Substitutions in a minibinder against the ribosomal silencing factor RsfS

The target is the ribosomal silencing factor RsfS from Chloroflexota.

Target sequence: MRLDTLELAHLLIETILDKKGSNITLLDIREQALFADYFLICEGENERQLLAMAESIRQDAKEKANLVGGPIEGDPSYGWVLIDFGDLIVHLFSPEKRRYYNLEELWGEAHTVLSMQ

Starting binder: NRELRIQREGLRKARKKLANVEARIAAAAGTDEVFVNGNKPFLQLLQRKRDPIRARVEELEAAQ

The two are predicted to dock like this:
Amino acid sequence: MRLDTLELAHLLIETILDKKGSNITLLDIREQALFADYFLICEGENERQLLAMAESIRQDAKEKANLVGGPIEGDPSYGWVLIDFGDLIVHLFSPEKRRYYNLEELWGEAHTVLSMQ
Amino acid sequence: NRELRIQREGLRKARKKLANVEARIAAAAGTDEVFVNGNKPFLQLLQRKRDPIRARVEELEAAQ
Repeated sequence: MRLDTLELAHLLIETILDKKGSNITLLDIREQALFADYFLICEGENERQLLAMAESIRQDAKEKANLVGGPIEGDPSYGWVLIDFGDLIVHLFSPEKRRYYNLEELWGEAHTVLSMQ
Repeated sequence: NRELRIQREGLRKARKKLANVEARIAAAAGTDEVFVNGNKPFLQLLQRKRDPIRARVEELEAAQ
């Protein structure tokens, strides 16, 4: 039996916290985007941490939820990578790129399900 | 009749989904060069999401 999308999101938030990720936001985008249900957005301090979080997210989804997500996409040295789990899209940013792209504002009418520092 | 209304509603919803994702692609592709270069993985994700939606719309249109 597969976890629902919110259960997957909460699982991956634990993975992010274990890897010392910060500024975690879960957005419900179902009314603004018709291609996915949620964005999970967080920060890592540097390229190494972004890669480590992304690898752990993919590993934990596979091991704990029996779900093989898409590949890690983007360039960690640029400061933005993403992983496509279908209805959940995980975005990992450096702090600078988080502020520059500001997905929360671009999708600003989305409901924030949770926000953690 | 009811069956026709359900079919038209299905097509309407699929077309709305396609229009939504195409608008997001256009917005991602229409920004300045620095934004577009960093946005490329997200643009590619949107395009991957668009392709099956477009195929579904074409299928439903052909069934009319």

All structures and outcomes described here are model predictions, and none has been measured.

1. Carrying asparagine 20 to glutamate, in its first helix, the binder is predicted to bind about as well as the template, which for now is the starting design. Asn20 hydrogen-bonds to the backbone of the target's Gln32 and Leu34 and rests against Leu34. Glutamate has no amide to donate those bonds and only grazes the leucine. Meanwhile the binder's Arg24 trades its bond to the target's Gln32 backbone for one to Leu106. The asparagine's bonds seem dispensable, and the template stays.

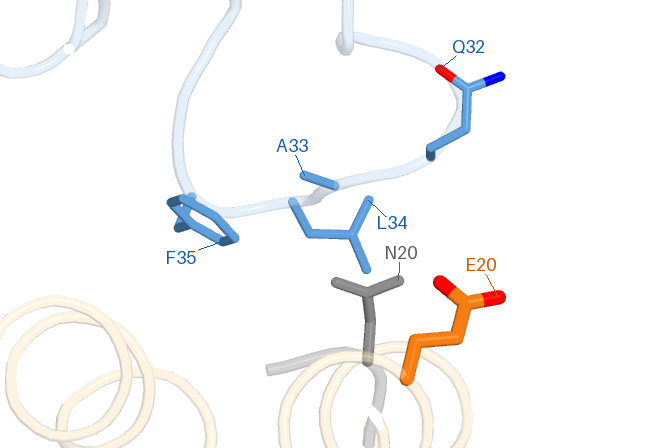
Asparagine 20 to glutamate beside the target's Gln32, Ala33, Leu34 and Phe35, with the old side chain gray, the new one orange and target residues blue. Only one of the repeated predictions is pictured each time, with dashes for its possible hydrogen bonds; the text goes by what most predictions agree on, which may be fewer bonds.

2. If the binder is given leucine 45 to lysine, in its second helix, it is expected to bind much worse. Leu45 lies against the target's Phe35, Leu82, Asp84 and Ile89, and with lysine the model cannot settle on a binding mode. The patch is mostly hydrophobic, so I suspect that stripping water from a charged amine costs more than the nearby aspartate can repay.

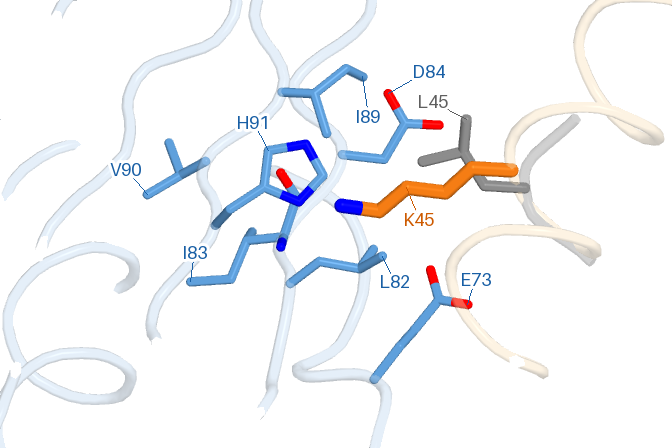
Leucine 45 to lysine, laid onto the template's pose, with the target's Glu73, Leu82, Asp84, Ile89 and His91.

3. For the mutant combining asparagine 20 to alanine with leucine 45 to methionine, predicted binding persists about unchanged. Ala20 still touches the target's Leu34 but cannot make the backbone hydrogen bonds. Met45, flexible and nonpolar, meets the same target residues as the leucine. That looks like a conservative exchange, although the pairing could hide small opposing effects. Neither substitution is kept.

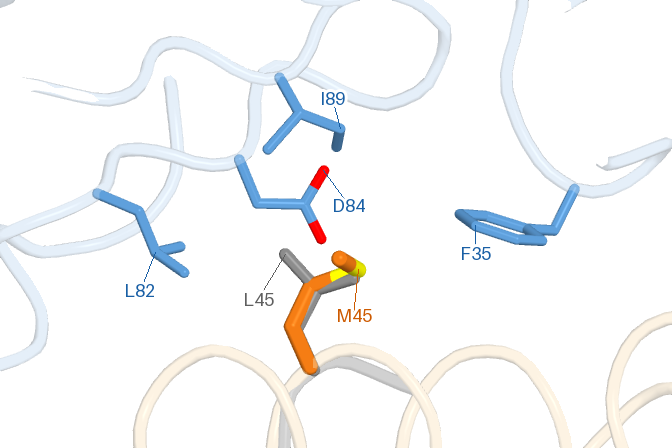
Leucine 45 to methionine against the target's Phe35, Leu82, Asp84 and Ile89.

4. Against the template, leucine 45 to glutamate is predicted to leave a far poorer binder. No reliable pose emerges to replace the leucine's hydrophobic contacts. A carboxylate here would sit among nonpolar side chains and close to the target's Asp84. Since lysine fares badly too, the likely problem is burying a charge of either sign.

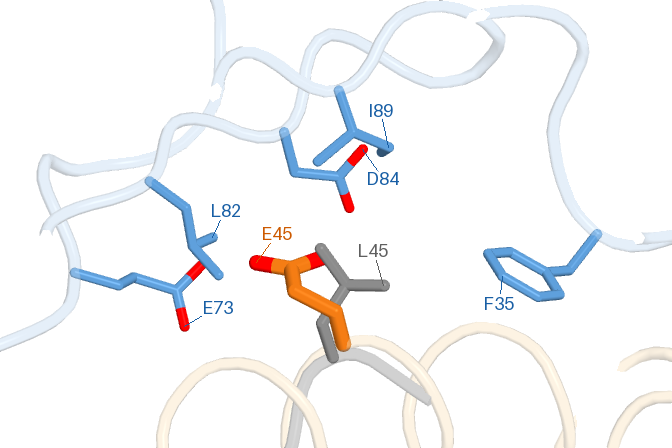
Leucine 45 to glutamate, laid onto the template's pose, with the target's Phe35, Glu73, Leu82, Asp84 and Ile89.

5. Carrying asparagine 20 to tryptophan and arginine 48 to lysine, the binder is computed to be weaker than the template. The model is unsure how this mutant docks. In the template, Asn20 lies along the target's Gln32 to Leu34 loop, while Arg48, in the second helix, forms salt bridges with the target's Glu73 and Asp84. An indole may crowd the loop, or lysine may span the acids less well than a broad guanidinium. We cannot tell which matters.

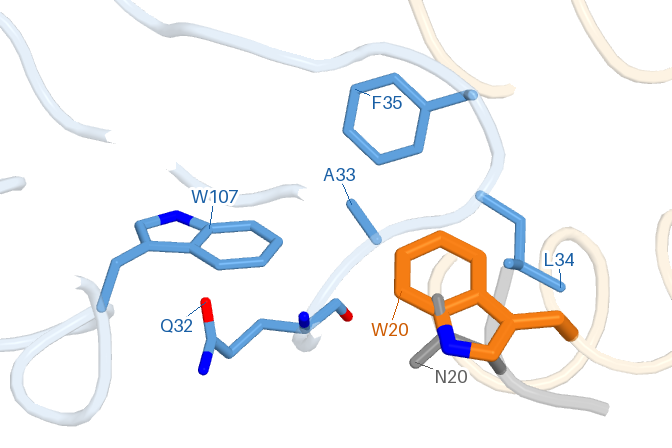
Asparagine 20 to tryptophan near the target's Gln32, Ala33, Leu34, Phe35 and Trp107.

6. If the binder is given phenylalanine 42 to tyrosine, in the second helix, it is predicted to bind better. Phe42 sits among the target's Phe39, Trp80, Leu82, His91 and Trp107. Tyrosine keeps Trp80 and His91, gives up Phe39 and Leu82, reaches Leu103 and hydrogen-bonds to Trp107. The gain plausibly comes from retaining a ring in an aromatic pocket while adding a hydroxyl that finds a partner. It comes even though the binder's Asn20 lets go of the target's Leu34. This mutant becomes the template.

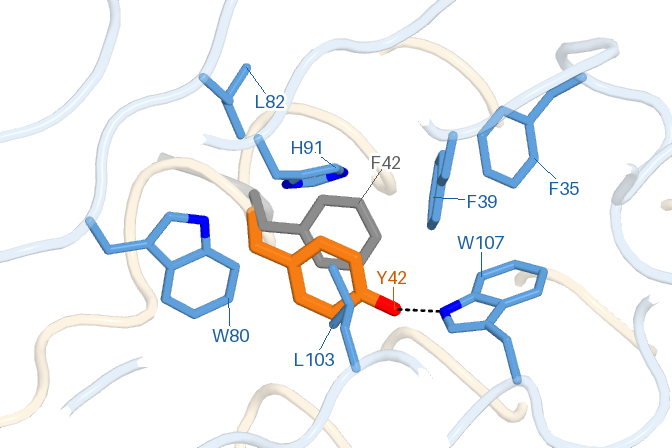
Phenylalanine 42 to tyrosine among the target's Phe35, Phe39, Trp80, Leu82, His91, Leu103 and Trp107.

7. For the leucine 45 to phenylalanine mutant, modelled binding deteriorates. In the new template Leu45 touches only the target's Asp84 and Ile89. The ring extends that to Phe35, Phe39 and Leu82, and the binder's Lys16 and Asn20 regain the target's Leu34. The contacts look richer, so they do not explain the loss.

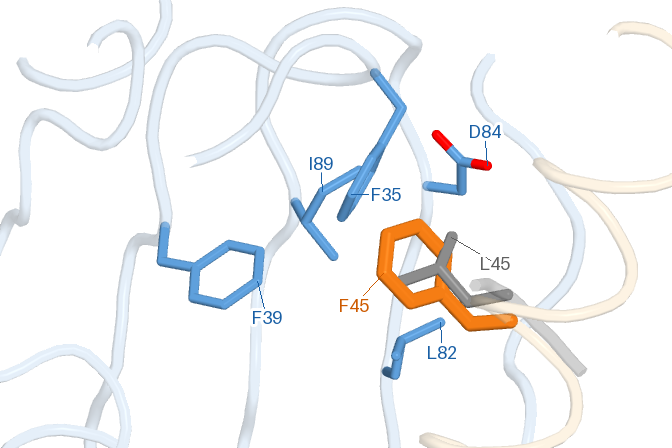
Leucine 45 to phenylalanine with the target's Phe35, Phe39, Leu82, Asp84 and Ile89.

8. Against the template, glutamine 7 to tryptophan with asparagine 39 to tryptophan is predicted to leave a poorer binder. Position 7, early in the first helix, makes no lasting target contact with either side chain. In the second helix, Trp39 keeps the asparagine's contacts with the target's Trp80 and Tyr101 and adds Leu106. An unpartnered indole at position 7 could be a liability, but this mutant alone cannot assign the blame.

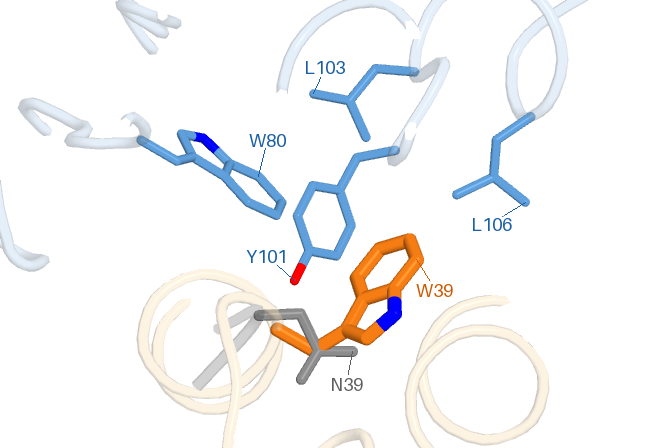
Asparagine 39 to tryptophan beside the target's Trp80, Tyr101, Leu103 and Leu106.

9. Carrying asparagine 39 to tryptophan alone, the binder is expected to be little different from the template. The indole again adds the target's Leu106 to Trp80 and Tyr101, while the binder's Pro41 loses the target's Leu82. The large ring appears to fit without net benefit, which points to Trp7 as the cost in the previous mutant. The template is unchanged.

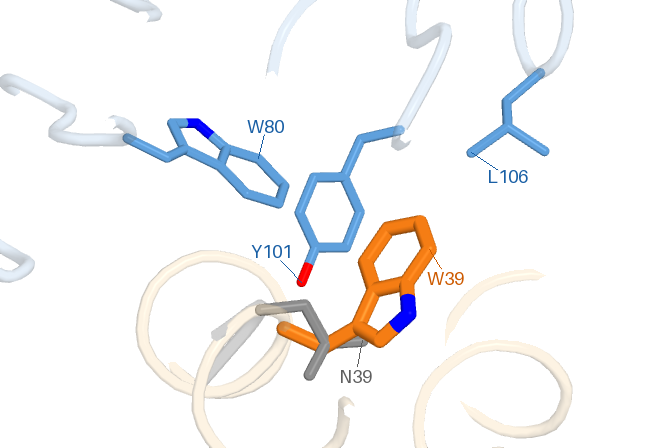
Asparagine 39 to tryptophan with the target's Trp80, Tyr101 and Leu106.

10. If the binder is given asparagine 39 to glycine and leucine 45 to isoleucine, it is predicted to bind far worse. Gly39 hardly reaches the target's Trp80 and Tyr101. Ile45 keeps the target's Ile89 but swaps Asp84 for Glu73 and Leu82. The binder's Phe35 also loses the target's Tyr100, and its Tyr42 loses Leu103. Glycine removes a contacting side chain, and both it and the beta-branched isoleucine favor a helix less than the residues they replace, so either could be responsible.

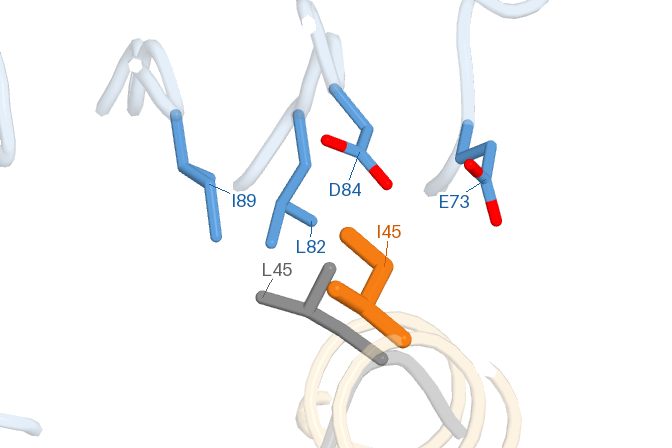
Leucine 45 to isoleucine with the target's Glu73, Leu82, Asp84 and Ile89.

11. For the proline 41 to leucine mutant, computed binding deteriorates sharply. Pro41, in the second helix, fits against the target's Glu73, Gly74 and Leu82, whereas the leucine mutant cannot be placed with confidence. A glycine lets a partner come very close to the backbone, and I would guess that the compact proline suits that approach while leucine needs too much room. Proline may also set the local shape of the helix.

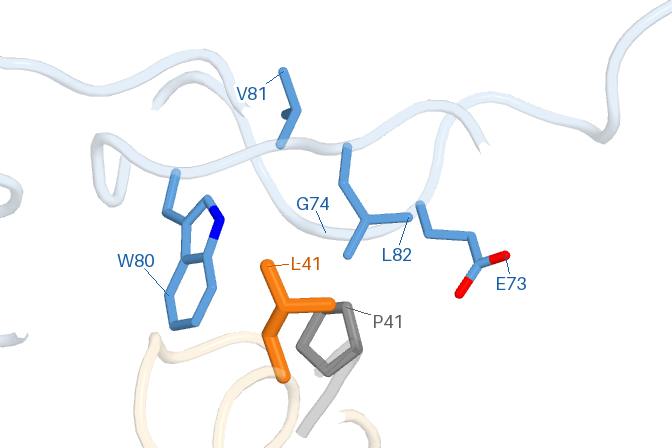
Proline 41 to leucine near the target's Glu73, Gly74, Trp80, Val81 and Leu82.

12. Against the template, leucine 45 to tyrosine is predicted to leave a poorer binder. The ring adds the target's Phe35 and Leu82 to the leucine's Asp84 and Ile89, but its hydroxyl gains no hydrogen bond, and the binder's Lys49 loses its bond to the target's Gly86 backbone. Phenylalanine also falls short in this template, so the hydroxyl is unlikely to be the whole explanation.

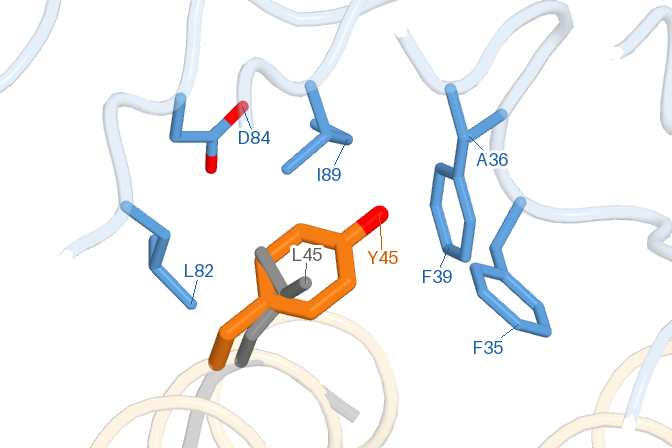
Leucine 45 to tyrosine with the target's Phe35, Ala36, Phe39, Leu82, Asp84 and Ile89.

13. Carrying both asparagine 39 to tryptophan and leucine 45 to phenylalanine, the binder is predicted to be stronger than the template. Each ring repeats its earlier contacts: Trp39 adds the target's Leu106, and Phe45 adds Phe35, Phe39 and Leu82. The binder's Arg2 now lies against the target's Phe35 and hydrogen-bonds to the backbone of Leu34 and Phe35, while Pro41 leaves the target's Glu73 and Leu82. Singly these substitutions are neutral and harmful, respectively, so the benefit belongs to the pair, perhaps because together they seat the binder a little differently. Both enter the template.

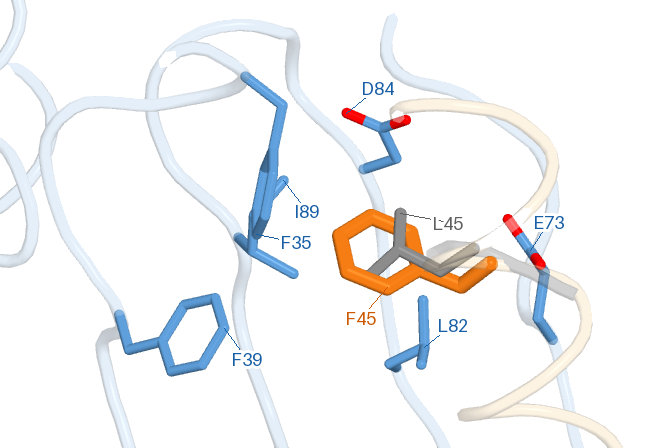
Leucine 45 to phenylalanine with the target's Phe35, Phe39, Glu73, Leu82, Asp84 and Ile89.

14. If the binder is given lysine 40 to arginine, in the second helix, it is predicted to bind worse. Neither side chain holds a steady contact with the target, and the charge is the same. The interface offers no explanation, and Lys40 stays.

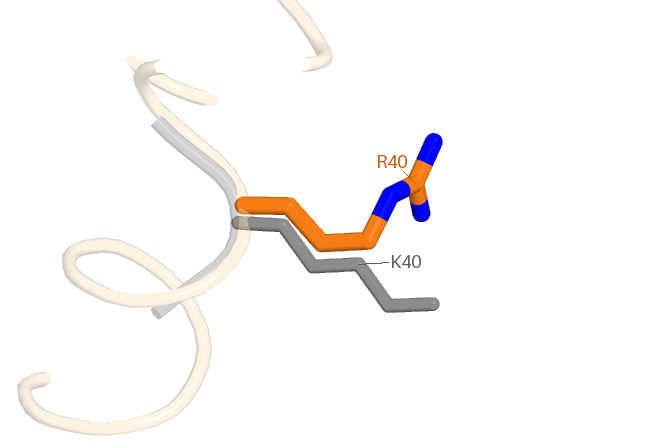
Lysine 40 to arginine, with no target residue close enough to be drawn.

15. For the mutant with glutamate 9 to tyrosine and arginine 24 to tyrosine, both in the first helix, predicted binding deteriorates a great deal. Tyr9 settles against the target's Leu34, which the glutamate only brushes. Arg24 lies against the target's Trp107, hydrogen-bonds to the Leu106 backbone and forms a salt bridge with Glu109. Tyr24 touches Leu106 and Trp107 but makes neither polar link, and the binder's Phe45 slips off the target's Phe39. Losing the arginine's links is a plausible cause, though Tyr9 cannot be cleared.

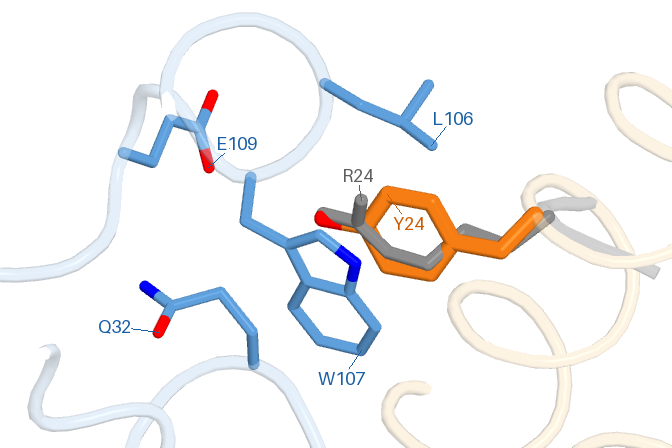
Arginine 24 to tyrosine with the target's Gln32, Leu106, Trp107 and Glu109.

16. Against the template, phenylalanine 35 to methionine with leucine 46 to glycine is predicted to leave a far poorer binder. Both lie in the second helix. The binder's Phe35 rests on the target's Tyr100 and makes a backbone hydrogen bond to Tyr101, while Leu46 covers the target's own Phe35. The mutant has no dependable pose. Methionine gives up a flat aromatic face, and glycine removes a hydrophobic side chain and loosens the helix, but their shares cannot be separated.

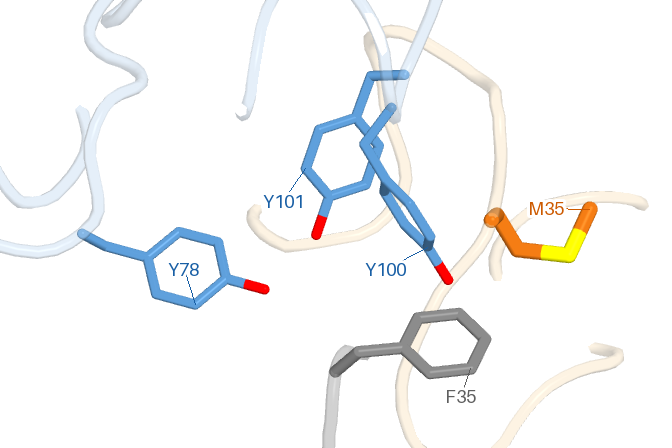
Phenylalanine 35 to methionine, laid onto the template's pose, with the target's Tyr78, Tyr100 and Tyr101.

17. Carrying glutamine 7 to tryptophan and asparagine 20 to glutamate, the binder is expected to be much stronger than the template. The pose shifts. Trp7 lies against the target's Leu34, where the glutamine has no steady partner, and Glu20 meets the target's Leu106, whereas the asparagine merely skims Gln32. The binder's Lys13 engages the target's Glu31 backbone and Gln32, its Lys17 hydrogen-bonds to the Leu106 backbone, and its Arg2 releases the Leu34 and Phe35 loop. The new seating may give the indole the hydrophobic partner it lacked in mutant 8. Neither substitution is tested alone in this template, so they share the credit, and both are kept.

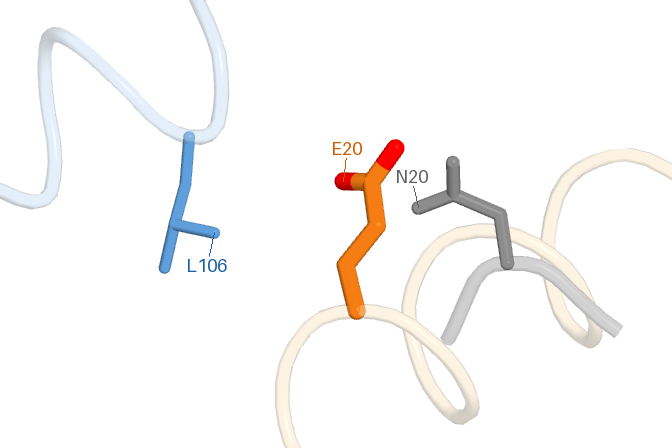
Asparagine 20 to glutamate beside the target's Leu106, with the previous binder laid onto the new pose.

Mutant 17 is the best design overall, with Trp7, Glu20, Trp39, Tyr42 and Phe45 replacing the starting residues. Its interface is modelled with confidence, and it is predicted to bind far better than the starting design.

Final binder: NRELRIWREGLRKARKKLAEVEARIAAAAGTDEVFVNGWKPYLQFLQRKRDPIRARVEELEAAQ

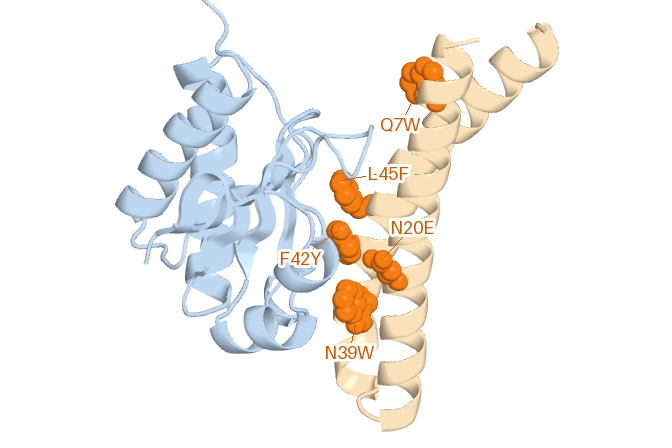
The final complex, with the target pale blue, the binder pale orange and the side chains that differ from the start as orange spheres.

The predictions favor a binder whose second helix lays nonpolar and aromatic side chains across the target's strands and neighboring tyrosines. Position 42 does better with tyrosine, its ring against the target's Trp80, His91 and Leu103 and a hydrogen bond reaching Trp107. Position 45 needs a hydrophobic side chain for the target's Phe35, Leu82 and Ile89, and phenylalanine pays off there only alongside Trp39, which covers the target's Trp80 and Tyr101. Position 41 prefers proline to leucine against the target's Gly74.

Around that core, the best design keeps the binder's Phe35 on the target's Tyr100 and Tyr101, Leu46 on the target's Phe35, and the basic Arg48 and Lys49 at the acidic rim formed by the target's Glu73 and Asp84, though none is tested singly. On the first helix, the predictions favor Trp7 with Glu20, facing the target's Leu34 and Leu106, with Lys13, Lys17 and Arg24 bonding to the target's backbone.

They argue most clearly against a charge at position 45 or leucine at 41. Glycine at 39 or 46 and tyrosine at 9 or 24 are also suspect, though each appears only in a double mutant. Large aromatics are best judged in combination, since extra contacts alone often bring no predicted gain on this target.